Engineer: The target is orotate phosphoribosyltransferase: MSLQNEIAHAMLKVGAVELNPTDLFTWASGIQSPIYCDTRLTISDPVIRKQLANGLSSLIKDHFSDCEVVAGTATAGIPHAAWVADIMQLPMVYVRSKAKEHGRGNQIEGKYAKGQKVVVIEDIISTGGSSITAVEALRNAGCEVLGVVCVYTYNLPKADQAFDEAGVKFVSLTNFDYLIDAAKEASAIQEKDIPFLKNWHQDLKTGKLR

The starting minibinder is: VSARRRAERIAELREAAAEEIRERLERKRDDPDARVELIALEIELPGIRFIDDEDEIEALEDILRRVRRQ

A model of the two together, with the target as the first chain:
């Protein structure tokens, strides 16, 4: 079982992600969706949050081996960054969500030095806007951002475009396709439900959700 | 500004963001790029939780500005 598949199973087990292709969720905006995702629930389960931290540490070792500092994105990325930094025995900083109006206070909390090689930790990447803002804040402070790692992504083409334009790479522990596979393996969905989920995901990617 | 008022403001901003996303999704039926952006902003809302209420308010106000640009 791959790391991505193991993490997808863990997220389903803790209820951080639910798939229901027959009794759809209604999001706050009215969107009918077969998926509900609240990855913050993972921090409350000590076993699963350690599994995530080990997984994120492995992504850093595999893709960004020169990493000298781990940076959490406020706020959902900060707990994961703290656990990853502890596992890897690296310094940690975190990046506030935005520069304050009129430049109040530093956007980066913690100690850093110009030229340090940093990996950013995110919870979820949708289109990447908040992650790229954090990357830019670190670059403006003089750091070298090697990349971004996250727990989950929807695999949106807009995210790929945004990260390419920013000149920074991201890697995710798991994604929507692995969630479908894990849900089928766990008997939470049936094979007959997969075409609907794939079509819904395609509509999400292309802006065609109703 | 008291903690109770900040909590009320946060709740108001979350409600406004969801409502304005809904309204724009209805108006932007023929604009796939705007729709992807609006849906992504809704996906981001639950993750905007801060220890400092003023930081949370500012992040939510930023989401609302981004919604309004669509």
């Amino acid at each position: 079982m791959s790391l991505q598949n193991e993490i997808a199973h863990a997220m389903l087990k803790v209820g951080a992600v639910e798939l229901n292709p027959t009794d759809l969720f209604t999001w706050a905006s009215g969107i009918q969706s077969p998926i509900y995702c609240d990855t913050r629930l993972t921090i409350s389960d000590p076993v699963i949050r350690k599994q995530l931290a080990n997984g994120l540490s492995s992504l850093i070792k595999d893709h960004f081996s020169d990493c000298e500092v781990v940076a959490g994105t406020a706020t959902a990325g900060i707990p994961h960054a703290a656990w990853v930094a502890d596992i890897m025995q690296l310094p940690m900083v975190y990046v506030r969500s935005k520069a304050k109006e009129h430049g109040r206070g530093n956007q980066i909390e913690g100690k850093y030095a110009k030229g340090q090689k940093v990996v950013v930790i995110e919870d979820i990447i949708s289109t990447g806007g908040s992650s790229i803002t954090a990357v830019e804040a670190l670059r403006n402070a003089g750091c070298e951002v090697l990349g971004v790692v996250c727990v989950y992504t929807y695999n949106l083409p807009k995210a790929d475009q945004a990260f390419d334009e920013a000149g920074v790479k991201f890697v995710s522990l798991t994604n929507f396709d692995y969630l479908i596979d894990a849900a089928k393996e766990a008997s939470a969905i049936q094979e007959k439900d997969i075409p609907f989920l794939k079509n819904w995901h395609q509509d999400l990617k292309t802006g065609k959700l109703r | 500004v008291s903690a109770r008022r900040r909590a009320e403001r946060i709740a108001e901003l979350r409600e406004a963001a969801a409502e304005e996303i809904r309204e724009r999704l209805e108006r932007k039926r023929d604009d796939p790029d705007a729709r992807v952006e609006l849906i992504a902003l809704e996906i981001e809302l639950p993750g905007i939780r801060f220890i400092d209420d003023e930081d949370e308010i500012e992040a939510l106000e930023d989401i609302l500005r981004r919604v309004r640009r669509q």

Analyst: All structures and binding outcomes here are computed predictions, and none has been measured.

Engineer: Does the binder mutation R49M leave binding intact?

Analyst: Yes, predicted binding is essentially untouched. In a binder loop, R49 hydrogen-bonds through its backbone to target T75 but sits near the like charge of target R40. Methionine loses that bond and rests against R40, so the effects may cancel. The starting design remains the incumbent, the best so far.

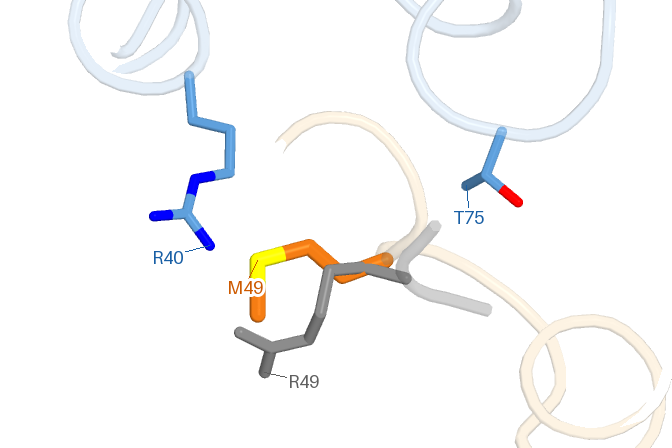
R49M beside target R40 and T75, with the old side chain gray, the new one orange and target residues blue. The close-ups each come from a single predicted structure, whose polar contacts are dashed; some don't hold up in repeat predictions, and the text doesn't count them.

Engineer: Does A40G/P46E/F50H make the binder stickier?

Analyst: No, it is predicted to be far less sticky, and is dropped. In the incumbent, helix 2 residues A40 and P46 meet target T127 and R40 respectively, while loop residue F50 lies against target A74, T75 and S97. The candidate cannot be placed reliably, and no single mutation can be blamed.

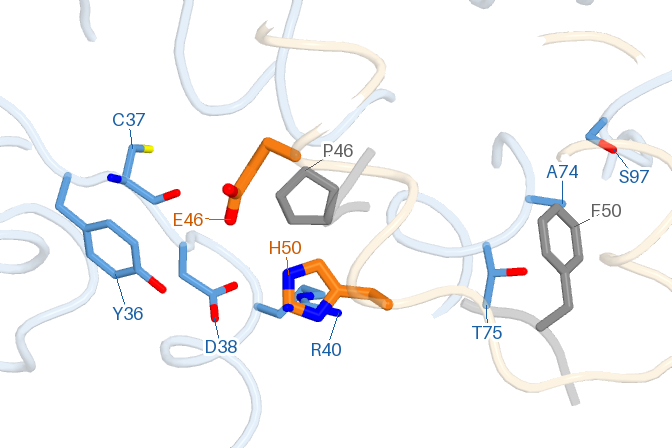
F50H and P46E laid onto the earlier design's pose, near target R40, A74, T75 and S97.

Engineer: Might E58K make it a weaker binder?

Analyst: Not weaker, just equivalent in the prediction, so the incumbent stays. E58, on helix 3, has no consistent partner, and lysine only grazes target E101. Binder R49 gains contact with target R40, while binder E44 loses its hydrogen bond to target S126.

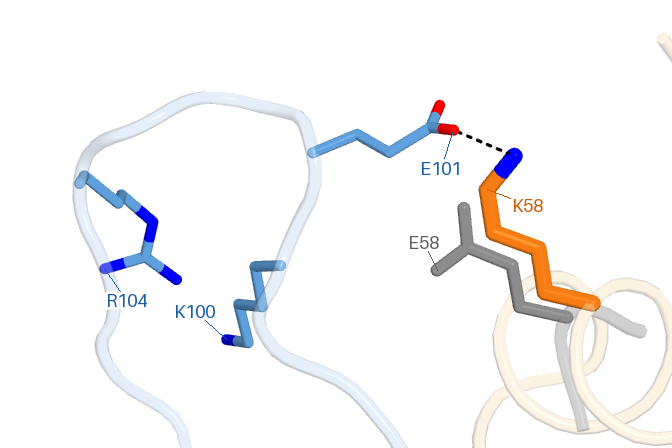
E58K with target K100, E101 and R104.

Engineer: Does binding survive E42A?

Analyst: Yes, and it is predicted to improve, making this candidate the incumbent. On helix 2, E42 touches target W27 and S29 and hydrogen-bonds to S29 and the backbone of A28 and S29. Alanine merely brushes target S29 and I31. Binder V36, I39 and A40 gain contacts with target T206, G207 and K158 respectively, though I39 leaves target I31 and binder E44 loses its bond to target S126. Perhaps burying the glutamate's charge costs more than its bonds repay.

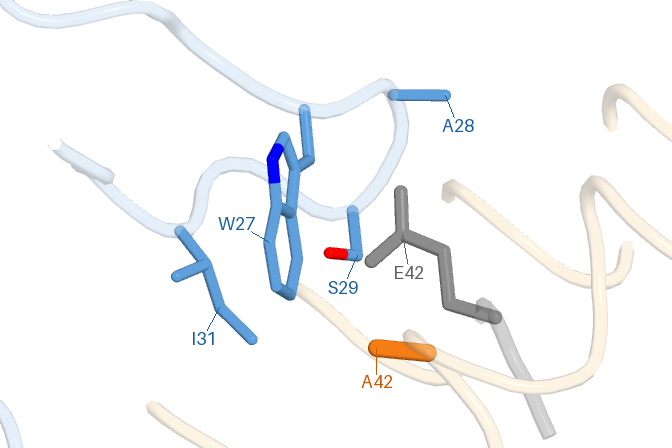
E42A with target W27, A28, S29 and I31.

Engineer: Is the binder stickier with I21L?

Analyst: No, about equally sticky in the model, so I21 stays. Both isomers lean on target S29 from helix 1, suggesting that either shape fits. Binder R22 picks up target G30, and binder E58 lets go of target K98.

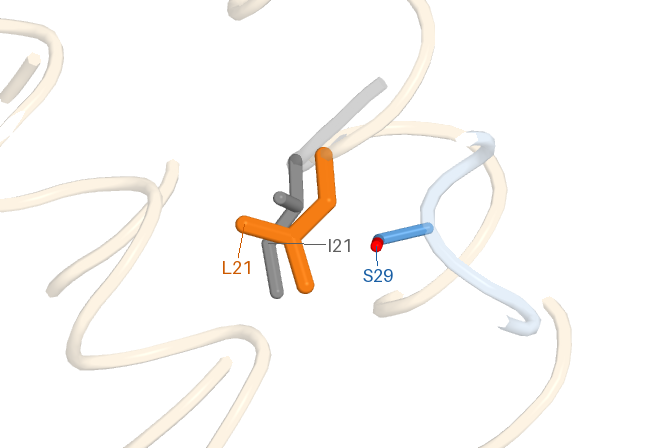
I21L beside target S29.

Engineer: Can you tell me whether R22L weakens binding?

Analyst: Yes, predicted binding is far weaker, and the candidate is dropped. R22, on helix 1, rests against target S29, whereas leucine hardly reaches S29 and G30. Binder A18, A40 and E44 also lose target A28, K158 and T127 respectively. Arginine's reach or polar tip may help seat the binder against this target loop.

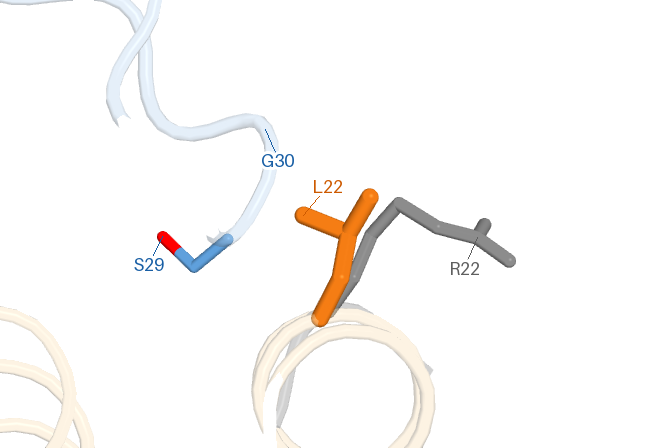
R22L with target S29 and G30.

Engineer: Does E58K leave binding intact now that E42A is present?

Analyst: Yes, computed binding is essentially unchanged, and the incumbent holds. Here E58 contacts target K98, and lysine touches both K98 and target E101, while binder E44 loses target T127. With both charges nearby, this site may have little preference for either.

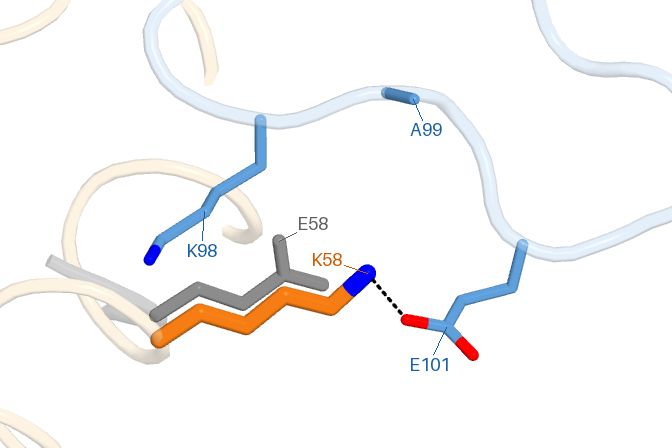
E58K with target K98, A99 and E101.

Engineer: Does R22V make the binder stickier?

Analyst: No, it is expected to be far less sticky, so R22 stays. Arginine lies against target S29, but the valine candidate has no dependable placement from which to read contacts. As with leucine, a shorter, nonpolar side chain seems a poor substitute.

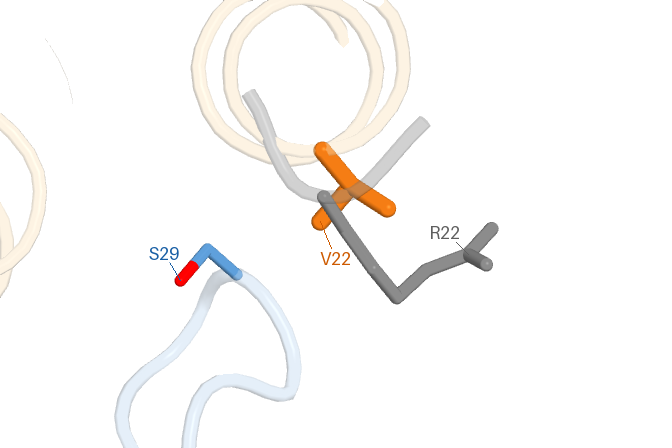
R22V beside target S29.

Engineer: I wonder whether E37Y makes it a weaker binder.

Analyst: Yes, weaker by prediction, so it is set aside. E37, on helix 2, lies against target K158 and forms a salt bridge with it. Neutral tyrosine finds no lasting partner, and binder A40 and E44 lose target K158 and T127 respectively. The missing charge pair is a likely cause.

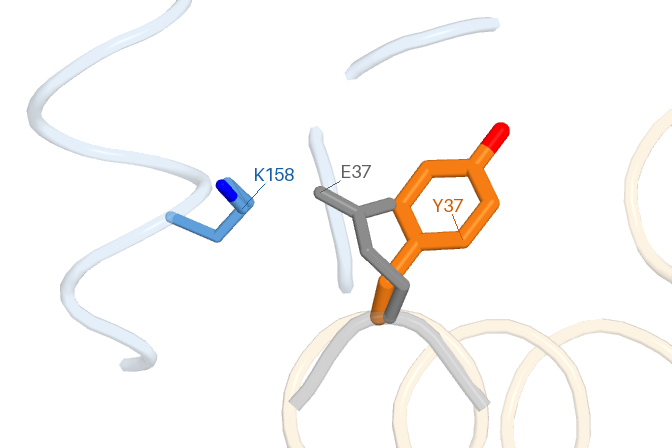
E37Y beside target K158.

Engineer: Does I39A leave binding intact?

Analyst: Yes, modelled binding is about the same, and the incumbent stays. I39, on helix 2, nestles against target L204, G207 and L209. Alanine only skims target I31 and L204, and binder A40 and E44 again lose target K158 and T127. The contacts do not explain why this costs so little.

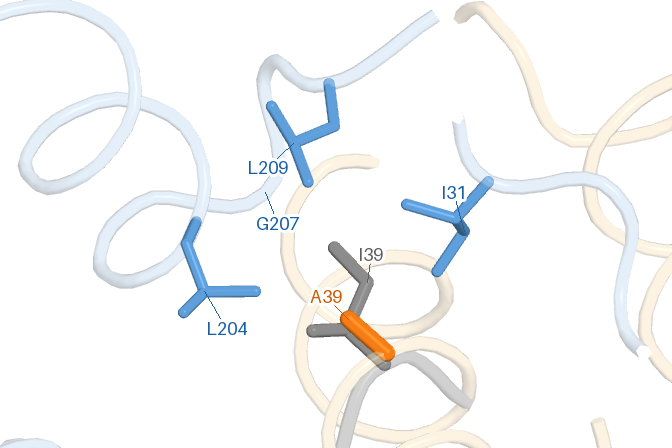
I39A with target I31, L204, G207 and L209.

Engineer: Does I39Y make it stickier?

Analyst: Yes, it is predicted to be stickier, and joins E42A in the incumbent. Tyrosine keeps the contacts with target L204, G207 and L209, reaches target I31, and hydrogen-bonds to the backbone of G207 and L209, although binder E44 loses target T127. Since trimming isoleucine changes little, the gain plausibly comes from what tyrosine adds: a broad ring with a hydroxyl able to meet exposed backbone.

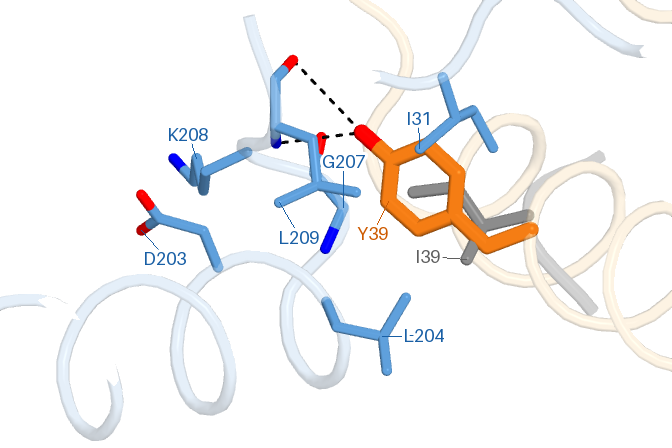
I39Y with target I31, L204, G207 and L209.

Engineer: Would V36S/A40Y/P46Y weaken binding?

Analyst: Yes, the prediction is far weaker, and none is kept. On the incumbent's helix 2, V36 meets target T206, A40 meets target T127, and P46 grazes target R40. The candidate has no trustworthy bound arrangement. Bulky tyrosines might crowd the interface, or serine might give up useful packing, but these effects cannot be separated.

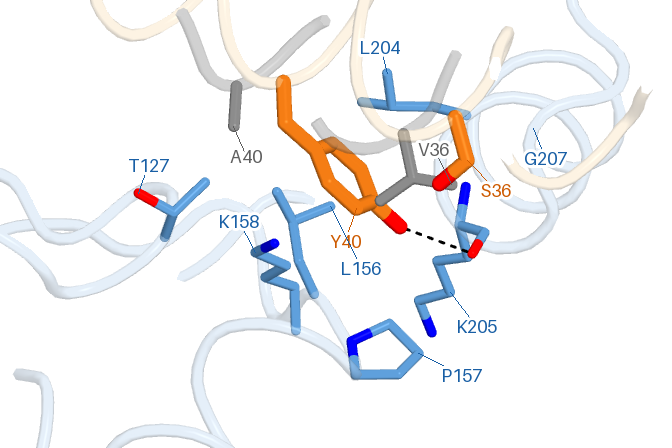
A40Y and V36S with target T127, L156, K158 and L204.

Engineer: Does P46E alone leave binding intact?

Analyst: Yes, predicted binding hardly moves, so proline stays. In place of a faint touch on target R40, glutamate contacts target W27 and hydrogen-bonds to the backbone of target A28. Binder V36 gains target K158, but binder D52 and D55 lose salt bridges to target R96, which may offset the gains.

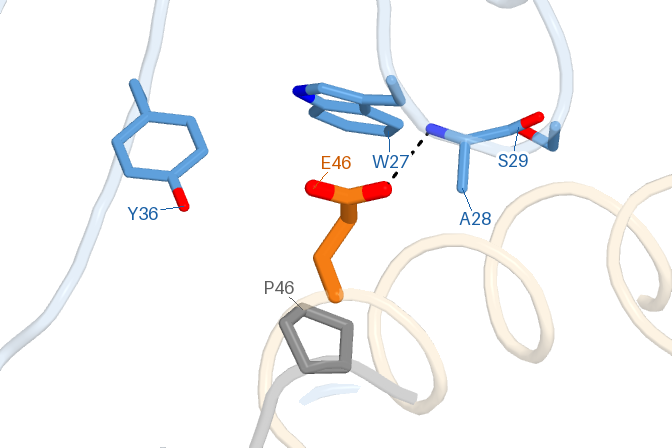
P46E with target W27, A28, S29 and Y36.

Engineer: Is the binder stickier with R35E?

Analyst: No, far less sticky in the model, so it is dropped. From helix 2, R35 hydrogen-bonds to the backbone of target G207 and L209. Glutamate still touches G207 but cannot donate hydrogen bonds to backbone carbonyls, which probably explains the fall. Binder Y39 also loses its bond to G207, and binder E37 its packing against target K158.

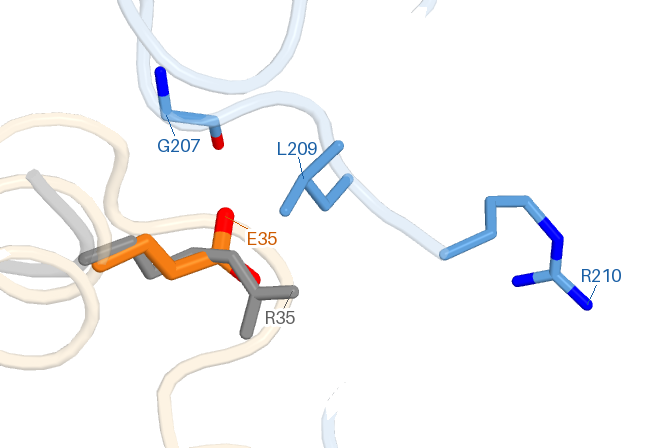
R35E with target G207, L209 and R210.

Engineer: Might A40G/F50R/E58D make it a weaker binder?

Analyst: Not weaker; it is predicted to be stronger, in fact, and becomes the incumbent. A40 touches target T127, whereas glycine's backbone hydrogen-bonds to target S126. Loop residue F50 lies against target A74 and S97, whereas arginine keeps A74 and bonds to its backbone. D58 settles against target K98, which E58 only brushes. Binder V36 gains target K158, while binder E44 loses a bond to target T127, and binder R49 and I51 lose packing against target R40 and T75. The new hydrogen bonds may help, but no mutation can take the credit alone.

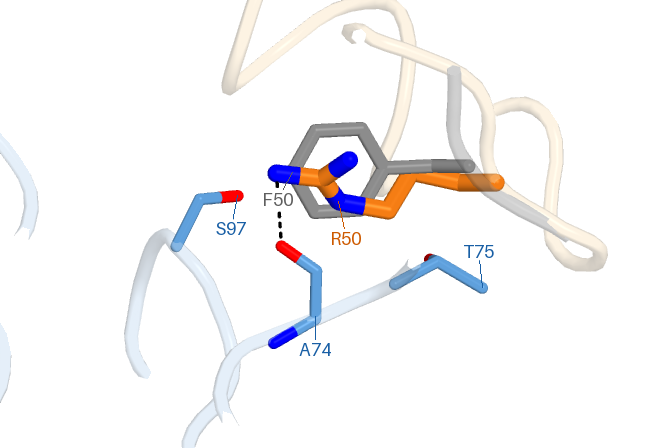
F50R with target A74, T75 and S97.

Engineer: Does D62L leave binding intact?

Analyst: Yes, computed binding is essentially untouched, so the incumbent stands. D62, on helix 3, has no stable contact, while leucine rests on target S97. Binder E44 and R66 gain hydrogen bonds to target S130, and R66 touches target G129. The contacts do not show why these additions bring no benefit.

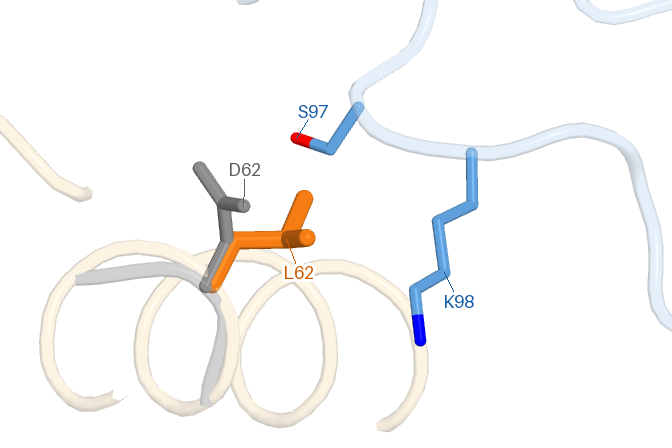
D62L with target S97 and K98.

Engineer: Which design is best overall?

Analyst: The one carrying I39Y/A40G/E42A/F50R/E58D, which has a confidently modelled interface and is predicted to bind far better than the start: VSARRRAERIAELREAAAEEIRERLERKRDDPDARVELYGLAIELPGIRRIDDEDEIDALEDILRRVRRQ

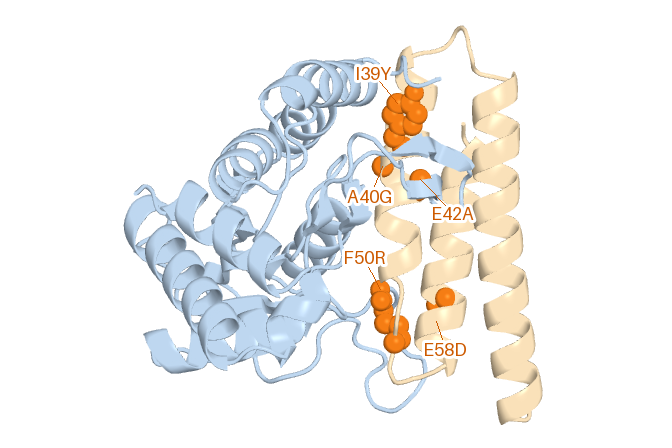
The whole final complex, with the target pale blue, the binder pale orange and side chains that differ from the start as orange spheres.

Engineer: What does this target want from a binder?

Analyst: The predictions favor hydrogen bonds to the backbone of its loops, supported by packing. On binder helix 2, R35 and Y39 engage target G207 and L209, acidic E37 pairs with target K158, and small A42 sits with I43 against target W27. On helix 1, they favor arginine at 22, which in the final design bonds to the backbone of target A28. Binder G40, R50 and D58 are favored as a set.

They argue against leucine or valine at binder position 22, glutamate at 35 or 42, tyrosine at 37, and the combinations A40G/P46E/F50H and V36S/A40Y/P46Y. The single mutations at 21, 46, 49, 58 and 62 change little, so an extra contact alone need not improve predicted binding.